Nanobody substitutions at the surface of a RelE/ParE family toxin

A tyrosine on a helix of the target lies where two of the binder's loops meet, with glycines to one side and a histidine and a leucine to the other. The target is a type II toxin-antitoxin system RelE/ParE family toxin from Pirellulaceae, and the binder is a 126-residue nanobody. Every structure and effect described here is computed rather than measured.

Target sequence: MNYRFHPEAESELHEAYDYYEAKREGLGGRFGEAFREALARVLQRPLAWGLLEAPYRLCRLKRFPYGILYEPREEEVIIVAVMHLHRGPGYWKDRVGPQ

Starting nanobody: QVQLVESGGGPVEAGGSLRLSCAASGRTSRIYAMAWFRQAPGKEREFLSVLNQLSGRTSIADSVKGRFTMSRDPAKITVYLQMNGLKPEDTAVYYCAATRRLLRDGYSNPGVYDDWGQGTQVTVSS

Numbering runs sequentially along each chain, without an antibody scheme, and substitutions are always in the binder. At the start, the binder's first loop, CDR1, meets target Y17 and the helix carrying G29, G32, E33 and R36. CDR2 reaches target Y3 and F5 on a strand, along with the helical residues E10, L13, F35 and R36. CDR3 touches target H14, Y17 and D18. Each candidate is built on the running best, initially the starting nanobody, and compared with it.

Predicted binding by the I31->T candidate surpasses that of the running best. Both residues at this CDR1 position hydrogen-bond to target R36 through the backbone, so the contacts do not explain the gain. T31 is carried forward.

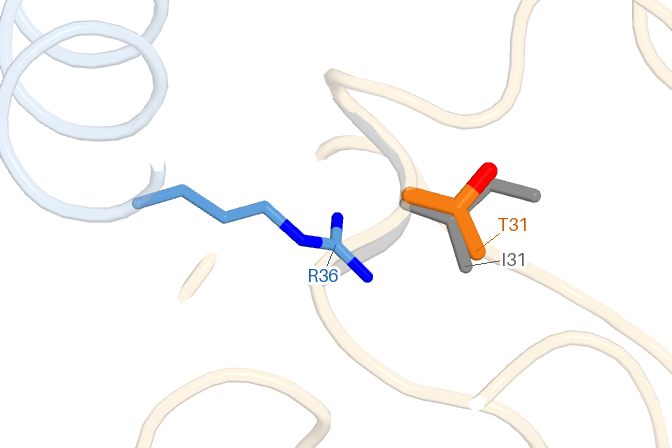
I31->T beside target R36, with the old side chain in gray, the new one in orange and the target in blue. Only one of the repeated predictions is pictured each time, with dashes for its possible hydrogen bonds; some don't hold up in repeat predictions, and the text doesn't count them.

Following L102->D, the complex shows greatly impaired predicted binding. The CDR3 leucine rests against target L13, H14 and Y17, whereas the aspartate candidate cannot be placed reliably. Burying a carboxylate on this largely nonpolar patch probably costs too much in lost hydration. L102 stays.

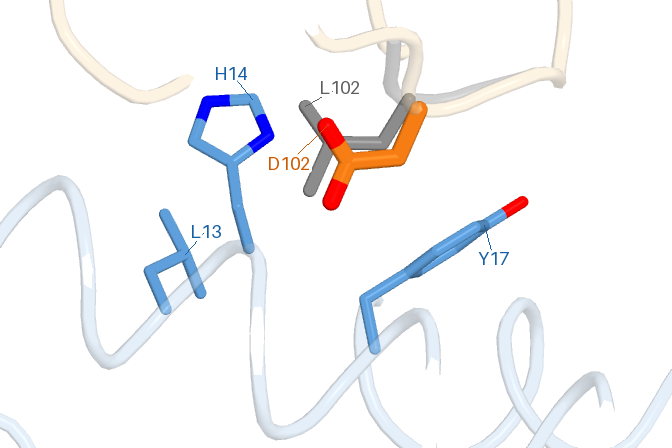
L102->D laid onto the earlier design's pose, with target L13, H14 and Y17.

If Y32->W and L102->I are engineered in together, the target is expected to find the binder a far looser partner. In CDR1, Y32 lies against target Y17, G29 and G32, and binder L102 also touches that target tyrosine. No dependable arrangement emerges for the candidate. The larger ring or the shifted branch could disturb the fit, but their effects cannot be separated here, and neither is kept.

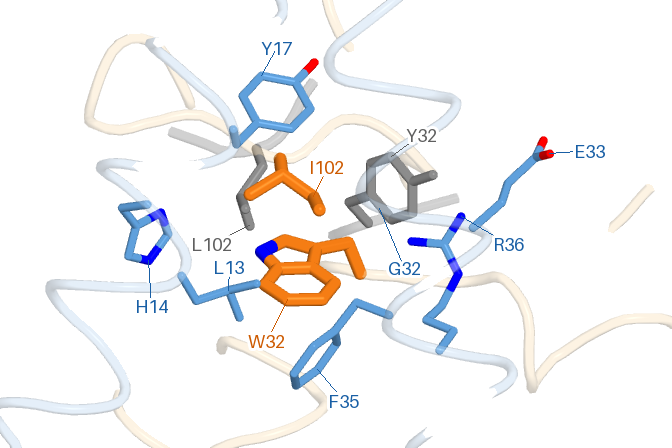
Y32->W and L102->I among target L13, H14, Y17, G32 and their neighbors.

Modelled binding with R30->Y and R104->E trails the running best by a wide margin. Binder R30 in CDR1 forms a salt bridge with target E33, and binder R104 in CDR3 forms one with target D18. Both positive charges go, and the binding geometry becomes uncertain. Repulsion between the new glutamate and target D18 is plausible, though either substitution could be responsible. Both are dropped.

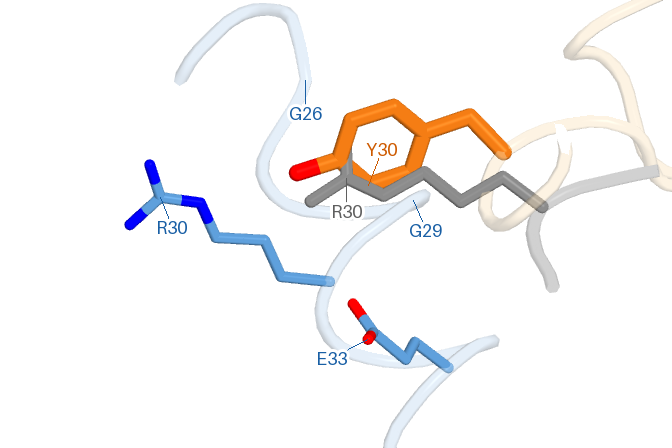
R30->Y with target G26, G29, R30 and E33.

Following Y32->F, the complex shows improved predicted binding. The tyrosine's hydrogen bonds to the backbone of target G29 and E33 disappear, as does a backbone bond from binder R100 to target Y17. The ring still covers target Y17, G29 and G32, and now also lies against E33. Glycines leave a helix surface open to a flat ring, and the hydroxyl may cost more to bury there than its bonds repay. F32 joins the running best.

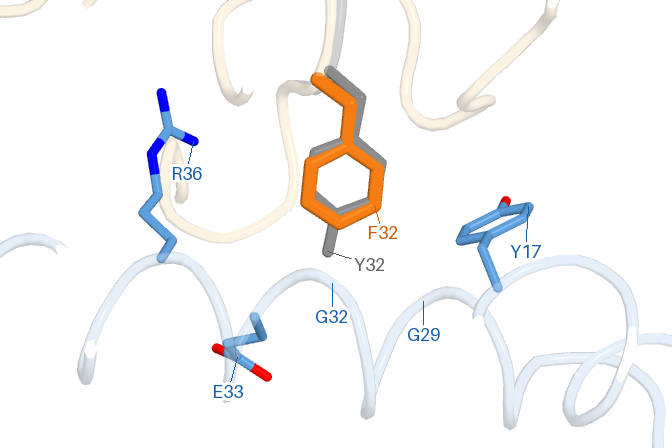
Y32->F with target Y17, G29, G32, E33 and R36.

With R30->K and S55->L built in, the binder is predicted to be a tighter partner. Binder K30 stays against target G29, R30 and E33 but lacks the arginine's salt bridge. In CDR2, L55 gives up the serine's hydrogen bond to target E10, keeps touching F5 and E10, and reaches L13. The backbones of binder Q53 and G56 also gain hydrogen bonds to target Y3. Fuller nonpolar packing beside the strand is a reasonable explanation, although the pair does not isolate it. Both substitutions are carried forward.

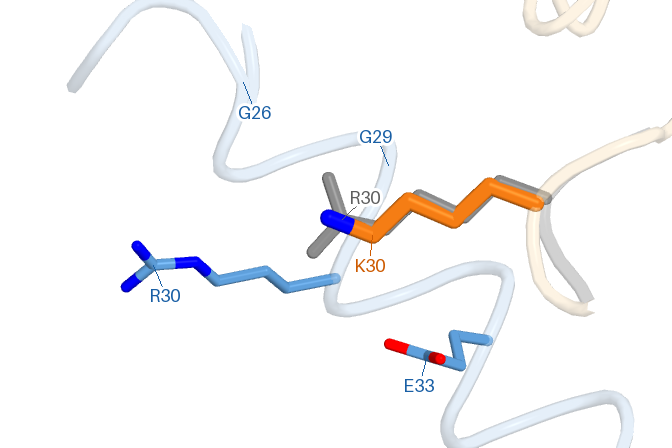
R30->K with target G26, G29, R30 and E33.

Computed binding by the F32->W candidate falls far behind the running best. Tryptophan touches target G32 and R36, abandoning Y17, G29 and E33, and binder T28, S29 and K30 lose contacts with the same helix. The double ring appears too large for the phenylalanine's seat and seems to unsettle CDR1. F32 stays.

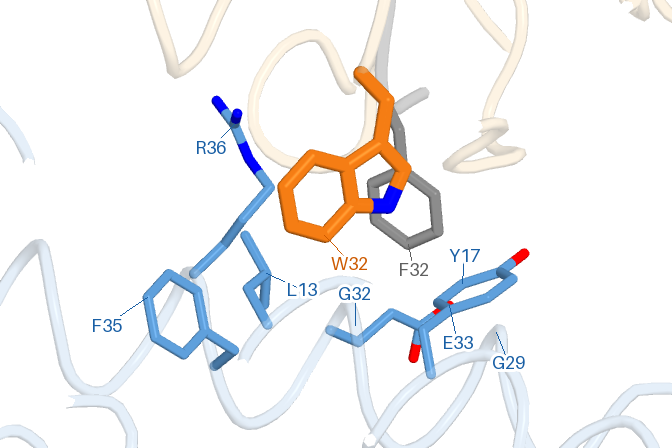
F32->W with target Y17, G29, G32, E33, R36 and their neighbors.

Following R57->S, predicted binding is essentially unchanged. The CDR2 arginine forms a salt bridge with target E10, while serine makes no lasting contact, and binder Q53 loses its backbone bond to target Y3. These interactions seem to add little, as is common when water competes for polar groups. The running best keeps R57.

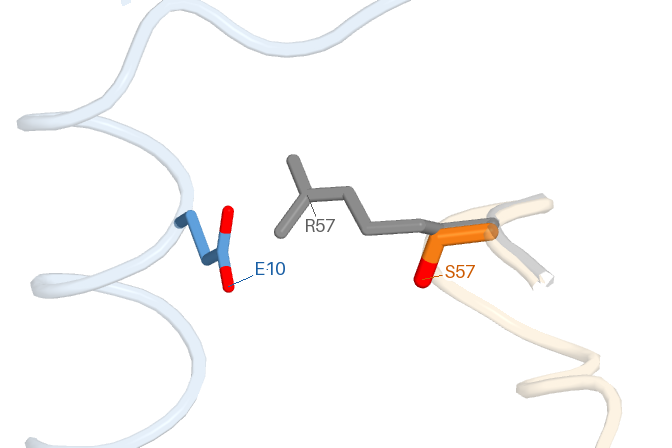
R57->S beside target E10.

If L102->M is introduced, the target is expected to find the binder a looser partner. Methionine reaches the same target residues, L13, H14 and Y17, though binder F32 loses contact with target E33. So small a difference explains little, but the more flexible chain may pay more to be held still. Leucine is retained.

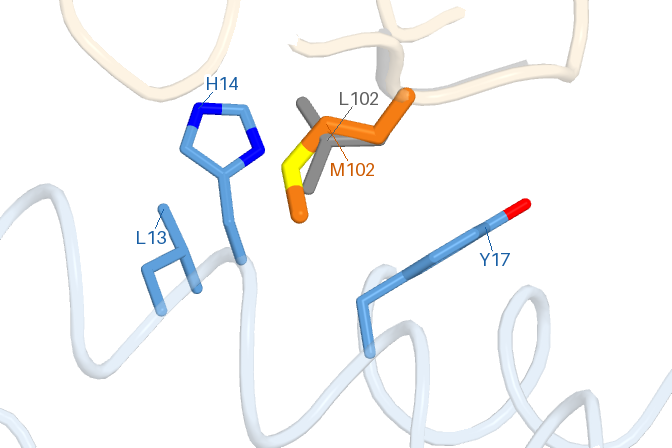
L102->M with target L13, H14 and Y17.

Predicted binding with T31->I and L55->S, both returns to starting residues, trails that of the running best. Position 31 keeps its backbone bond to target R36. Serine regains the hydrogen bond to target E10 but no longer reaches L13. Elsewhere, binder R57 and L102 gain contacts while K30 and Q53 lose some. The result agrees with the earlier gains without apportioning the loss, and T31 and L55 remain.

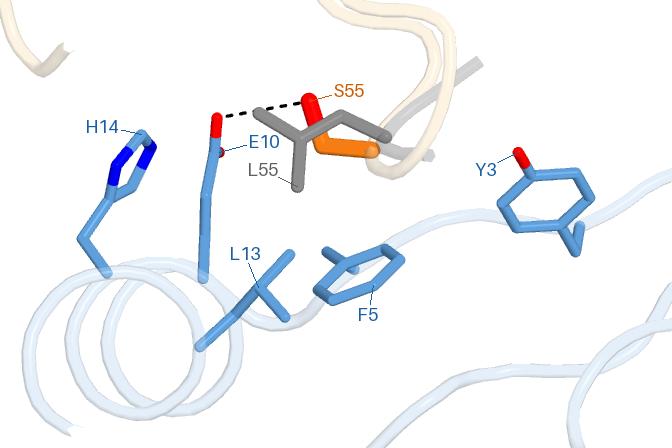
L55->S with target Y3, F5, E10, L13 and H14.

Following L102->Y, modelled binding is severely impaired. The leucine's fit against target L13, H14 and Y17 gives way to a complex with no trustworthy arrangement. A long, rigid ring probably cannot be accommodated against this helix, and the substitution is discarded.

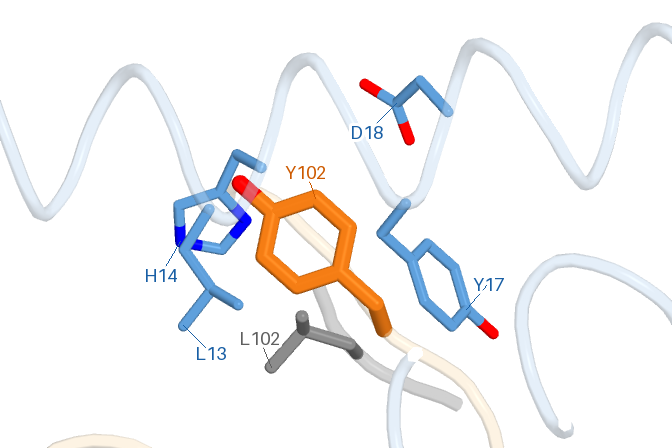
L102->Y laid onto the earlier design's pose, with target L13, H14, Y17 and D18.

Engineering in S29->K and L55->D is predicted to make the binder a much looser partner. S29 in CDR1 hydrogen-bonds to target E33, and binder L55 sits among target F5, E10 and L13. The candidate's placement is unresolved. Aspartate would bring negative charge to nonpolar residues and a glutamate, a likely penalty, but the long lysine may also interfere. Neither is adopted.

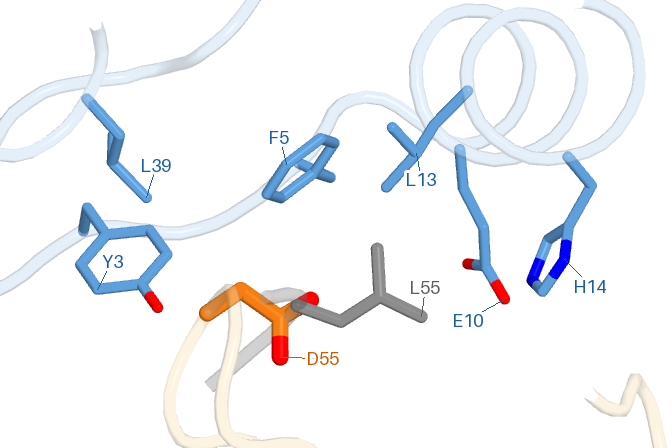
L55->D laid onto the earlier design's pose, with target F5, E10, L13 and their neighbors.

Predicted binding by the R104->H candidate lags far behind the running best. Arginine lies along target H14 and pairs with D18, while the histidine candidate has no well-defined position on the target. Shorter and mostly neutral, histidine presumably supplies neither the reach nor the charge. R104 stays.

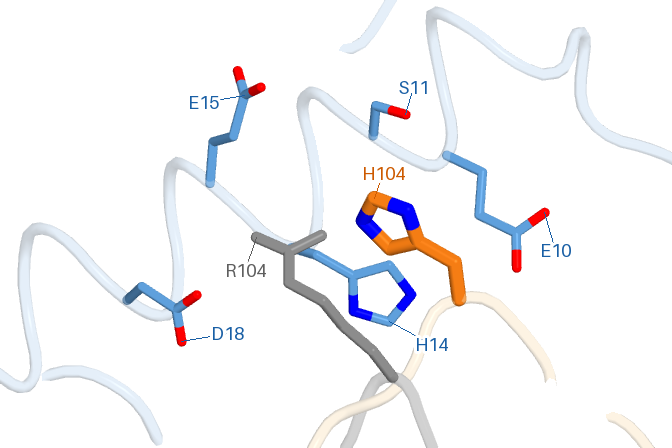
R104->H with target E10, S11, H14, E15 and D18.

Following L102->D, now made in the updated running best, predicted binding is again greatly impaired. This time the binder shifts on the target. Aspartate hydrogen-bonds to target H14 and touches Y17, but leaves L13 and sits near the like charge of D18. Binder T28 and S29 lose their hold, and new contacts, including a salt bridge from binder K30 to target E25, apparently fail to compensate. L102 is kept.

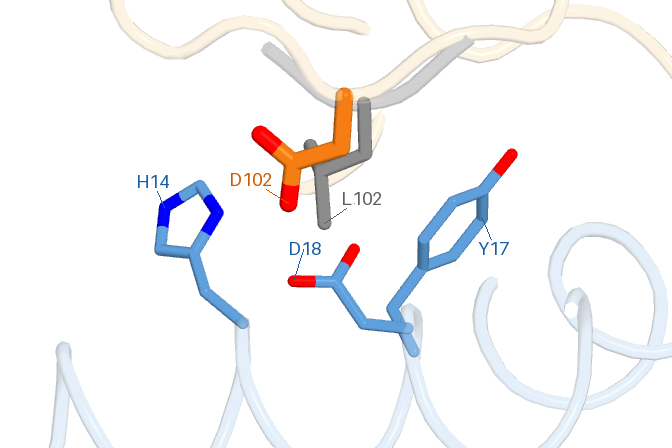
L102->D with the old binder laid onto the new pose, beside target H14, Y17 and D18.

If K30->R and T31->I are introduced, the target is expected to find the binder much the same partner. Arginine keeps the lysine's contacts and adds a hydrogen bond to the backbone of target G26. Position 31 still bonds to target R36, and the backbone of binder L102 gains a bond to target Y17. Since I31->T alone helps earlier, the two substitutions may offset each other, or position 31 may matter less in this setting. K30 and T31 remain.

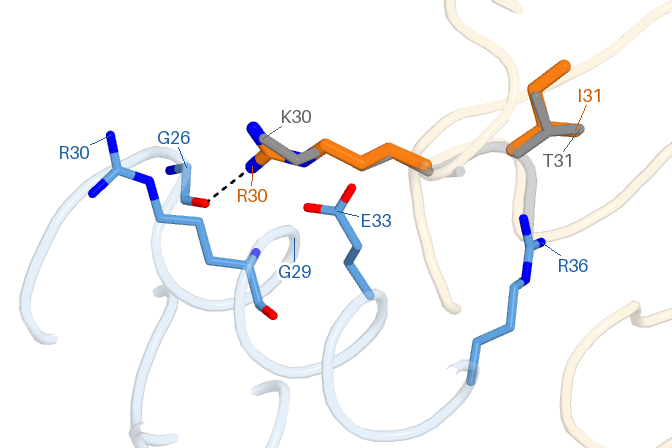
K30->R and T31->I with target G26, G29, R30, E33 and R36.

Computed binding by the F32->R candidate falls well below that of the running best. Without the ring over target Y17, G29 and G32, no convincing placement is found. Although target E33 is nearby, a flexible, charged chain seems a poor match for this flat surface. F32 stays.

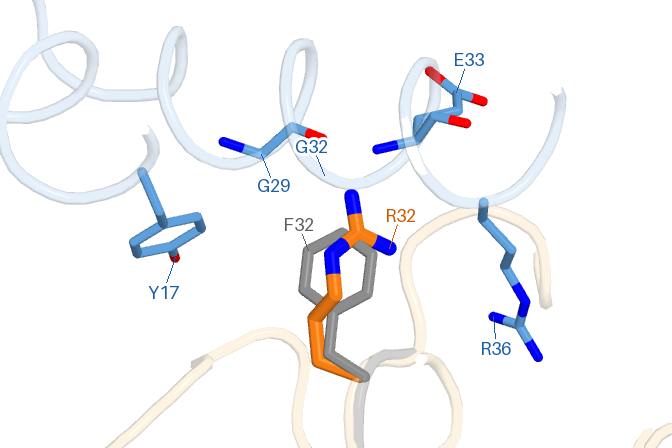
F32->R laid onto the earlier design's pose, with target Y17, G29, G32, E33 and R36.

Following L55->I, the complex shows about the same predicted binding. Isoleucine preserves the contacts with target F5, E10 and L13 and adds H14, while binder G56 loses its backbone bond to target Y3. This patch appears to accept either branched nonpolar shape. The running best keeps L55.

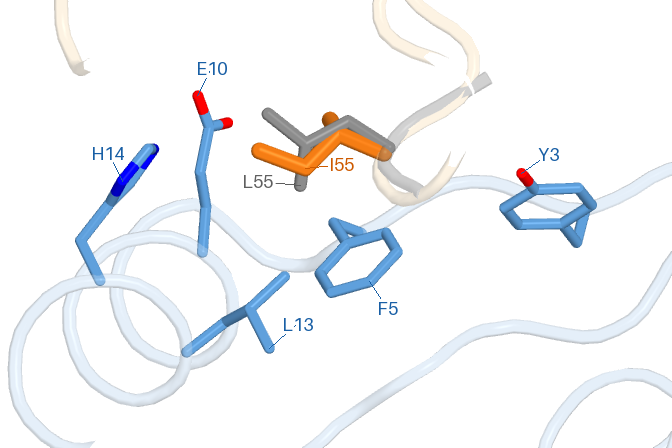
L55->I with target Y3, F5, E10, L13 and H14.

With F32->Q built in, the binder is predicted to be a far looser partner. Glutamine only grazes target Y17, G29 and G32. Binder K30 and L54 also lose packing, although binder R100 regains its backbone bond to target Y17. A polar amide probably lacks the broad face that seats CDR1, and it is not kept.

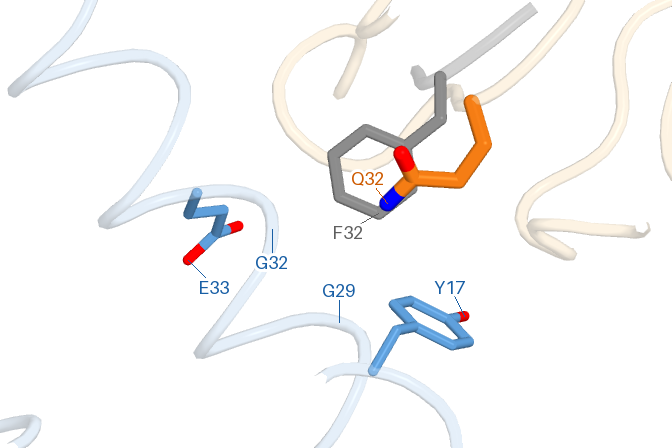
F32->Q with target Y17, G29, G32 and E33.

Modelled binding by the L54->T candidate trails the running best by a large margin. The CDR2 leucine nestles among target L13, F35 and R36. Threonine keeps the backbone bond to target Y3, still touches F35 and R36, and adds a hydrogen bond to R36, but falls short of L13. Binder K30 and F32 also lose contact with target G29. The smaller, polar residue probably underfills the space between the helices, so L54 stays.

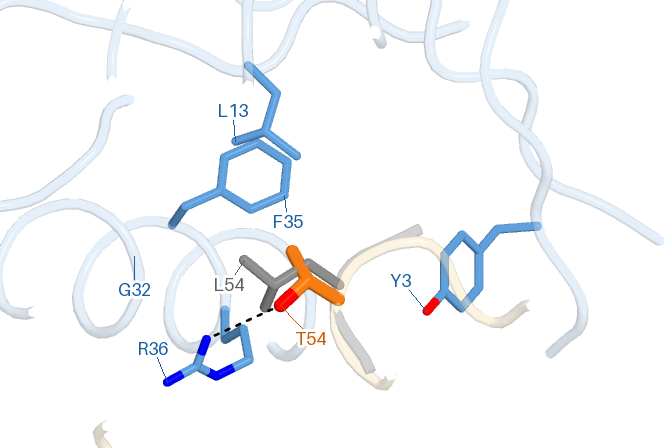
L54->T with target Y3, L13, G32, F35 and R36.

The best design overall carries R30->K, I31->T, Y32->F and S55->L. Its interface is modelled with confidence, and its predicted binding is far better than that of the starting nanobody.

Final sequence: QVQLVESGGGPVEAGGSLRLSCAASGRTSKTFAMAWFRQAPGKEREFLSVLNQLLGRTSIADSVKGRFTMSRDPAKITVYLQMNGLKPEDTAVYYCAATRRLLRDGYSNPGVYDDWGQGTQVTVSS

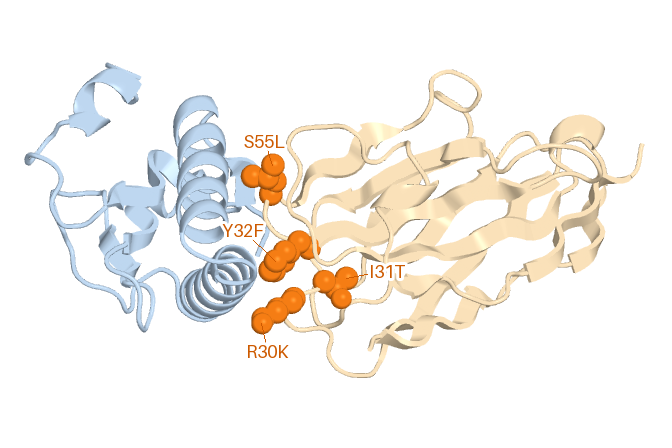
The whole final complex, with the target pale blue, the binder pale orange and the side chains that differ from the start as orange spheres.

Against this target, the predictions favor well-fitted nonpolar side chains at binder positions 32, 54, 55 and 102. Position 32 does best with phenylalanine over target Y17, G29 and G32, ahead of tyrosine and far ahead of tryptophan, arginine or glutamine. Position 102 prefers leucine against target L13, H14 and Y17, where even methionine loses ground. Position 54 favors a leucine spanning target L13 and F35, and position 55 takes leucine or isoleucine beside target F5 and L13.

Around these, the predictions favor arginine at binder position 104, facing target D18, and preserve backbone hydrogen bonds to target Y3 and R36. Threonine at binder position 31 helps in at least one setting, position 30 appears to accept lysine or arginine, and the salt bridge from position 57 is dispensable. The things to avoid are oversized rings at 32 and 102, charge on the nonpolar patches, and hydrogen bonds gained at the expense of packing.